# Design review: a nanobody against tobacco non-specific lipid-transfer protein 1

The starting design is a nanobody (VHH) that rests all three CDR loops against a mostly helical face of non-specific lipid-transfer protein 1 from Nicotiana tabacum. Every structure and outcome here is computed, and none is measured.

Target sequence: AITCGQVTSNLAPCLAYLRNTGPLGRCCGGVKALVNSARTTEDRQIACTCLKSAAGAISGINLGKAAGLPSTCGVNIPYKISPSTDCSKVQ

Starting binder sequence: QLQLVESGGGLVQAGGSMRLSCAASGFHEILPMGWHRQAPGKQRELVAKIFEGFTKYDDSVKGRFTISRDNTKNTVYLQMNSLKVEDTAVYYCAAEGLRRSKLYRYWGQGTQVTVSS

Numbering is sequential along each chain and follows no antibody scheme.

In CDR1, the binder's Glu29 and Leu31 meet target Cys4, while Pro32 lies against target Ser53 and Ala57. In CDR2, Phe51 covers target Thr8, Ala54, Ala57 and Ile58, and Phe54 reaches target Leu15, Arg19 and Ile58. Binder Glu52 and Lys56 hydrogen-bond to the target's Thr8 and Gly56 backbone, respectively. CDR3 sets Leu98, Ser101 and Leu103 around target Thr49, with Glu96 hydrogen-bonded to target Ser53.

Each design is built from and compared with the reference, the best design up to that point.

## CDR3 at the target's Ile46 and Thr49

Leu98→Met gives a predicted gain and becomes the reference. The leucine touches target Ile46 and Thr49, and the methionine keeps both while extending to Cys4 and Cys50. A longer, unbranched hydrophobic side chain probably fits more easily where these helices meet.

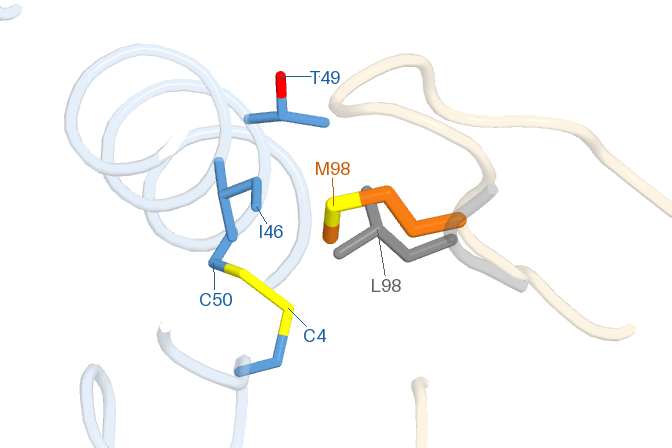
Leu98→Met, with the old side chain in gray, the new one in orange, and target Cys4, Ile46, Thr49 and Cys50 in blue. Dashes in these pictures mark polar contacts in a single prediction; a bond that most other predictions lack is treated as absent in the text.

## The CDR2 edge and contacts across the three loops

Thr55→Phe is computed to be unfavorable. Either residue hydrogen-bonds to target Ser59 through its backbone, and the ring adds no contact. The contacts do not explain the loss.

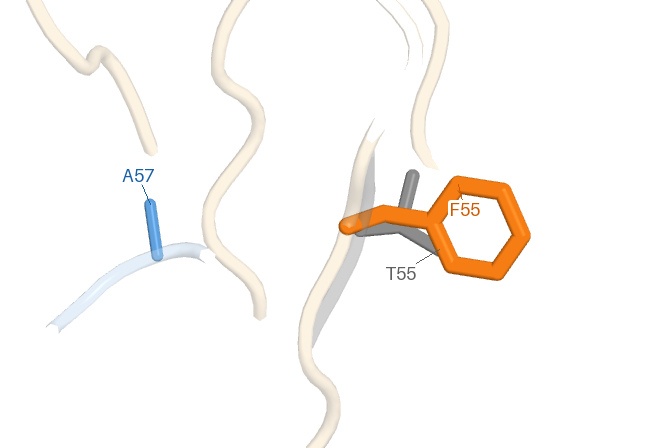
Thr55→Phe beside target Ala57.

Glu29→Arg + Glu52→Gln + Lys56→Asn brings a large predicted loss. In the reference, these positions hydrogen-bond to the target's Cys4 backbone, Thr8 and Gly56 backbone, respectively, but the mutant cannot be placed reliably. Charge reversal at position 29 is a plausible cause, since backbone amides near the start of a helix tend to suit an acidic partner, although that mutation is not isolated.

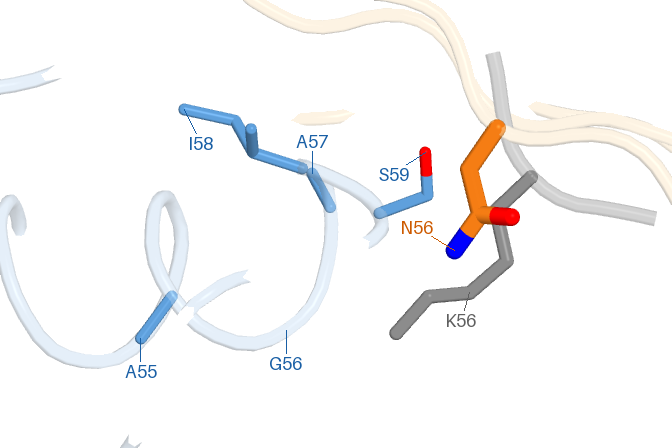
Lys56→Asn with the target stretch from Ala55 to Ser59.

With Glu29→Asp + Lys56→Asn, the prediction is essentially unchanged and the reference stays. Asp29 keeps the hydrogen bond to the target's Cys4 backbone and adds Gly5, while Asn56 bonds to the backbone of Ala57 as well as Gly56. Binder Phe51 picks up target Ile58, but Met98 leaves target Cys4 and Cys50. The new contacts and the lost packing may cancel.

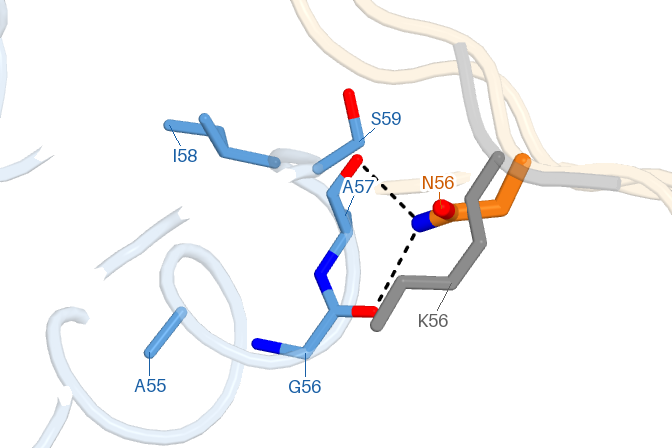
Lys56→Asn near target Gly56, Ala57 and their neighbors.

Glu96→Lys + Met98→His + Ser101→Phe is computed to be strongly unfavorable. No dependable binding arrangement emerges. The original residues hydrogen-bond to target Ser53 and Gln45 and pack around Ile46 and Thr49. A reversed charge, a polar ring or extra bulk could each disturb that fit.

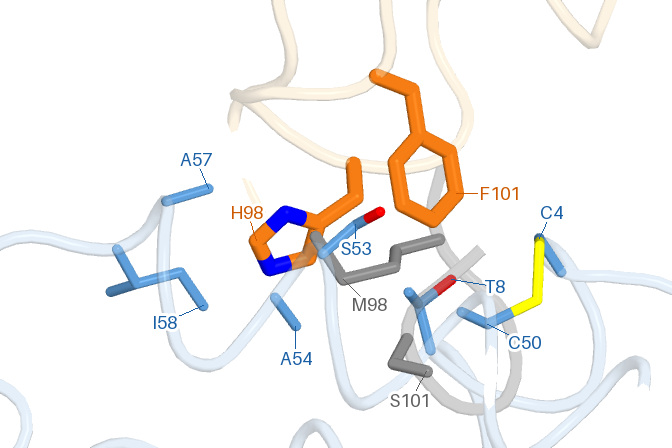
Met98→His + Ser101→Phe, with the old binder overlaid on the new pose, near target Cys4, Thr8, Cys50, Ser53 and Ala57.

Glu29→Asp + Lys56→Arg + Lys102→Arg is predicted to be neutral and is not kept. Asp29 again bonds to the target backbone at Cys4 and Gly5. Arg56 preserves the bond to target Gly56 and leans on Ala57, which binder Lys49 releases. Phe51 gains target Ile58 and Met98 loses target Cys4. Position 102 only grazes target Thr49 with either side chain.

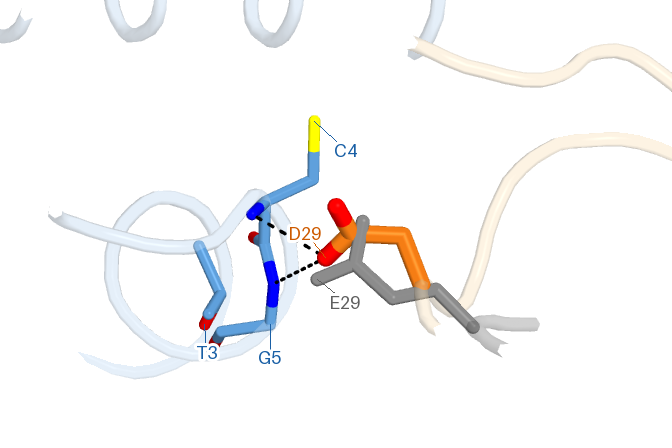
Glu29→Asp alongside target Thr3, Cys4 and Gly5.

Glu52→Gln + Lys102→Arg makes no appreciable difference to the prediction, so the reference stands. Glutamine hydrogen-bonds to target Thr8 as glutamate does, suggesting that this contact needs no negative charge. Binder position 102 remains peripheral.

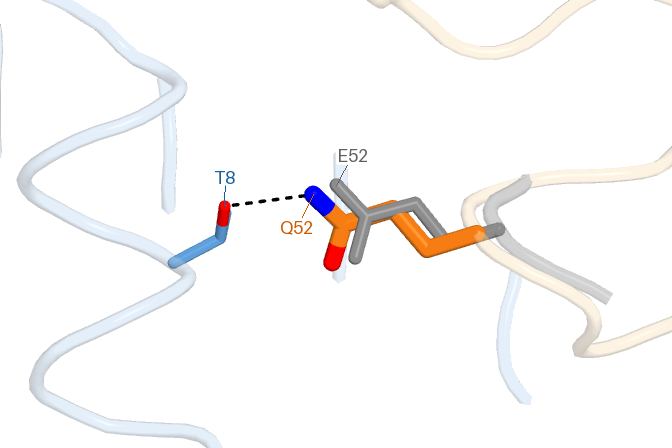
Glu52→Gln next to target Thr8.

For Lys49→Leu + Lys56→Thr + Ser101→His, the predicted loss is large. The binder's placement becomes uncertain, so only the old contacts offer clues. The lysines meet target Ala57 and Gly56, and Ser101 sits against target Gln45 and Ile46. Histidine may be too bulky there, though either lysine replacement could contribute.

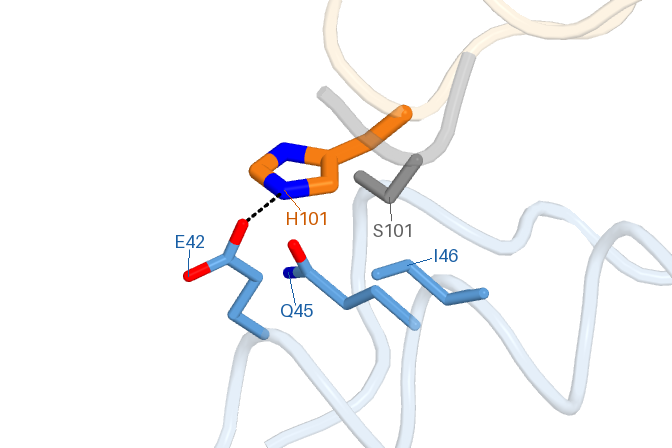
Ser101→His with target Glu42, Gln45 and Ile46.

Phe54→Met + Glu96→Tyr + Arg100→Asn is computed to be highly unfavorable, and its modelled position is unreliable. The mutations remove the ring covering target Leu15, Arg19 and Ile58 and the carboxylate bonded to Ser53. Either seems a likelier cause than replacing binder Arg100, which hardly reaches target Glu42.

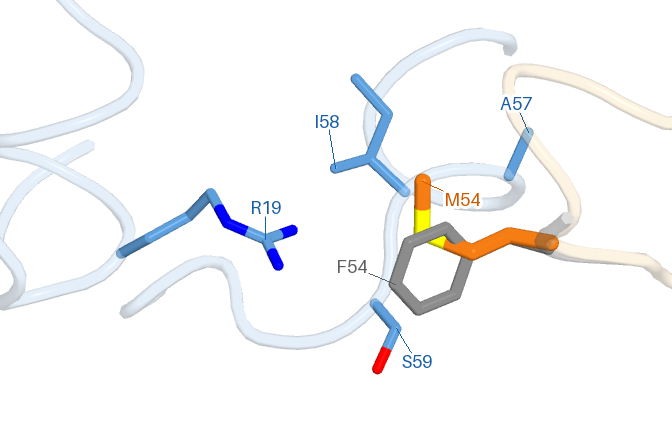
Phe54→Met, with the old binder overlaid on the new pose, near target Arg19, Ala57, Ile58 and Ser59.

Lys56→Asn alone produces a predicted loss. Asparagine keeps the bond to the target's Gly56 backbone and touches Ala57, and binder Glu29 gains a bond to the target's Gly5 backbone, so the contacts offer no explanation. Because the same mutation is neutral alongside Glu29→Asp, the aspartate may offset its cost.

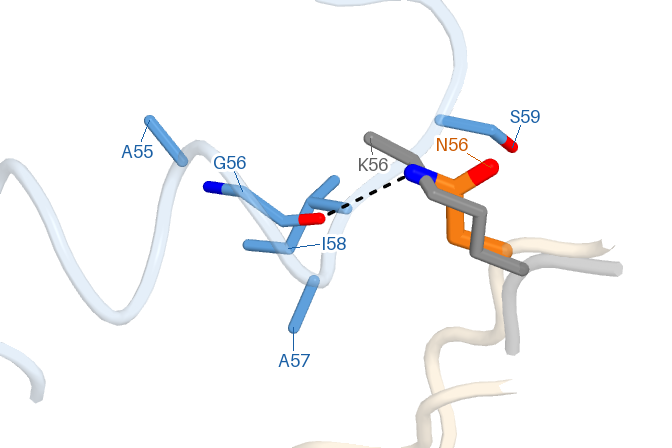
Lys56→Asn beside target residues Ala55 through Ser59.

## Around the target's Thr8, Gln45 and Gly56

Glu52→Gln + Glu96→Asp + Ser101→Thr is computed to be favorable, and all three mutations enter the reference. Asp96 holds the hydrogen bond to target Ser53 with a shorter side chain. Thr101 retains the backbone bond to target Thr49 and the packing against Gln45 and Ile46, adding Glu42 but dropping the hydrogen bond to Gln45. Gln52 only brushes target Thr8, while Phe51 gains target Ile58. Since Gln52 appears earlier in a neutral design, the CDR3 pair is the likelier source of the gain, though neither mutation is isolated.

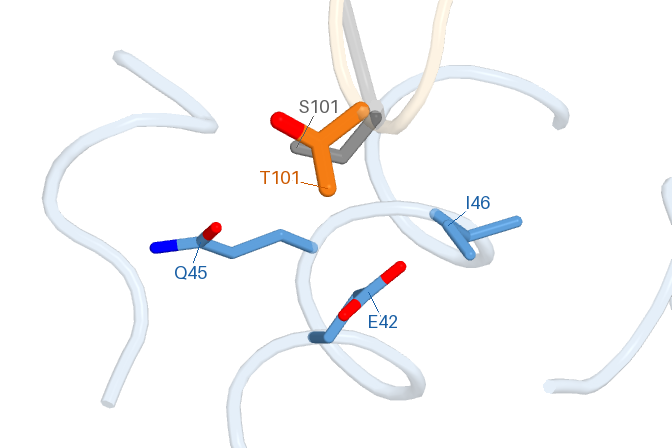
Ser101→Thr among target Glu42, Gln45 and Ile46.

Glu29→Asp + Lys56→Asn + Lys102→Arg leaves the prediction about level and is not carried forward. Asp29 and Asn56 add bonds to the target backbone at Gly5 and Ala57, respectively, and Arg102 has no lasting contact. Meanwhile, binder Met98 loses target Ile46 and Cys50, and Arg100 loses a salt bridge to target Glu42. Extra hydrogen bonds at the edges again appear to be offset elsewhere.

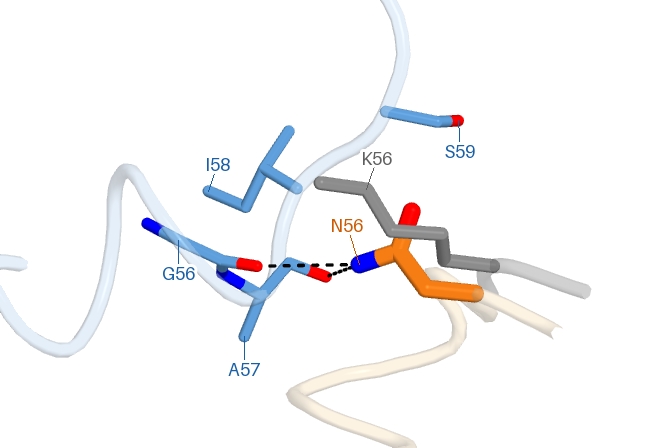
Lys56→Asn with target Gly56, Ala57, Ile58 and Ser59.

## CDR1 and CDR2 near the target's Ser53

Pro32→Ala + Arg105→Tyr yields a predicted gain and becomes the reference. Pro32 rests on target Ser53 and Ala57, whereas Ala32 hydrogen-bonds to Ser53 through its backbone, plausibly using the amide hydrogen that proline lacks. Binder Leu31 gains target Thr49 and Ser53, Phe51 exchanges target Ile58 for Cys4, and Glu29 lets go of Cys4. Tyr105 skims target Lys52, where arginine makes no stable contact. These changes point toward position 32, but the tyrosine's share is unknown.

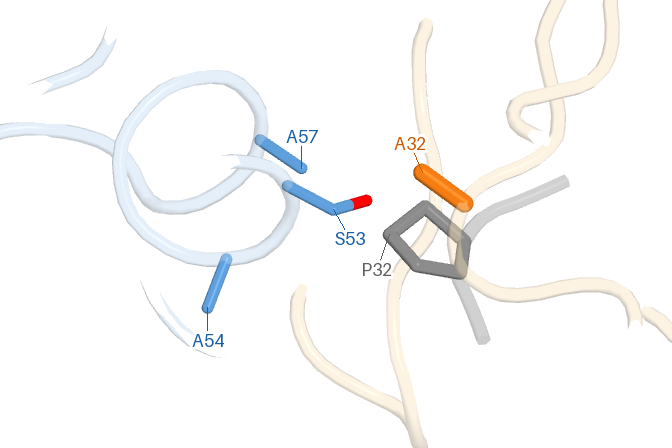
Pro32→Ala beside target Ser53, Ala54 and Ala57.

Phe51→Ile + Gln52→Phe is computed to be unfavorable. Phe51 spans target Cys4, Thr8, Ser53, Ala54 and Ala57, of which isoleucine keeps only Ala57. Phe52 covers target Thr8, Ala54 and Ile58 but gives up the hydrogen bond to Thr8. The binder shifts, returning Glu29 to target Cys4 while undoing the Ala32 bond and Leu31's added packing. A ring one position along apparently cannot replace the original.

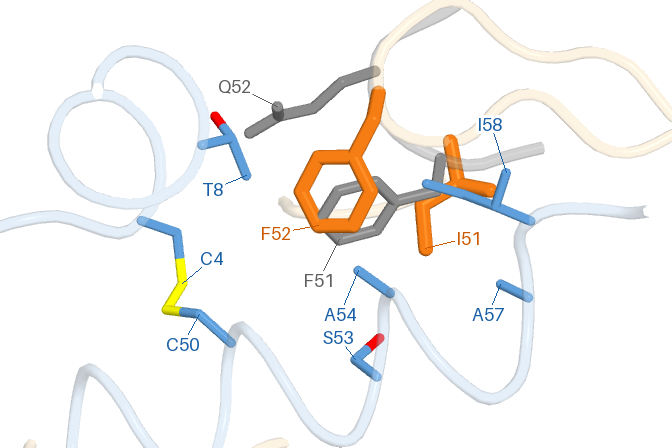
Phe51→Ile + Gln52→Phe amid target Cys4, Thr8, Cys50, Ser53, Ala54, Ala57 and Ile58.

## CDR3 along the target helix

Asp96→Phe + Arg100→Tyr results in a large predicted loss, with no trustworthy placement of the binder. Phenylalanine cannot reproduce the aspartate's hydrogen bond to target Ser53, while Arg100 has only a glancing contact with target Ile46 to lose. Every design that removes the acid at position 96 fares this poorly, though always alongside other mutations.

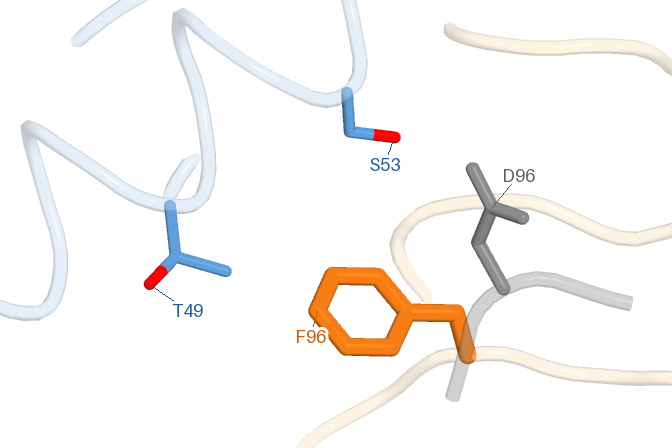
Asp96→Phe with target Thr49 and Ser53.

Met98→Phe is computed to be very unfavorable. The ring keeps target Thr49 and adds Ile46, and binder Glu29 regains target Thr3 and Cys4. However, Ala32 loses its bond to target Ser53, Leu31 leaves target Thr49, and Phe51 leaves target Cys4. The rigid ring probably finds room at the expense of the neighboring loops.

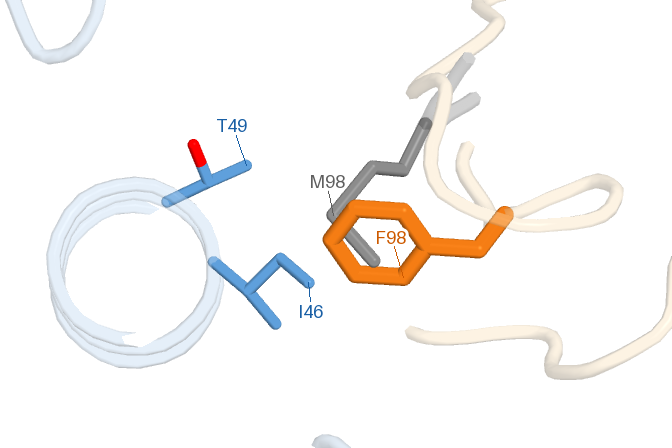
Met98→Phe against target Ile46 and Thr49.

## The interface as a whole

The best design carries Pro32→Ala + Glu52→Gln + Glu96→Asp + Leu98→Met + Ser101→Thr + Arg105→Tyr. It shows a large predicted gain over the start, and its interface is modelled with confidence.

Final binder sequence: QLQLVESGGGLVQAGGSMRLSCAASGFHEILAMGWHRQAPGKQRELVAKIFQGFTKYDDSVKGRFTISRDNTKNTVYLQMNSLKVEDTAVYYCAADGMRRTKLYYYWGQGTQVTVSS

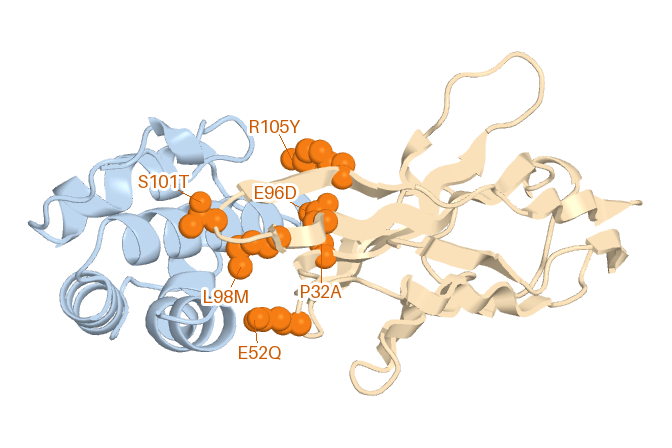
The final complex, with the target in pale blue, the binder in pale orange and side chains that differ from the start as orange spheres.

The predictions favor a binder seated closely around the target's Thr49 and Ser53. In CDR3, that means an acid at position 96, flexible methionine at 98 and a small hydroxyl-bearing residue at 101, where the final threonine hydrogen-bonds to target Gln45. In CDR1, Leu31 supplies packing and alanine at 32 leaves the backbone free to bond. In CDR2, the favored arrangement keeps Phe51 over target Ala54 and Ala57, Phe54 on target Leu15 and Ile58, a polar partner for target Thr8 at 52, and lysine at 56.

Designs with conservative swaps at binder positions 29 and 102 show no net predicted benefit. The predictions argue against phenylalanine at 55 or 98, asparagine alone at 56, and moving the ring from 51 to 52. On the evidence of combined mutations only, they also discourage arginine at 29, basic or aromatic residues at 96, and rings at 101.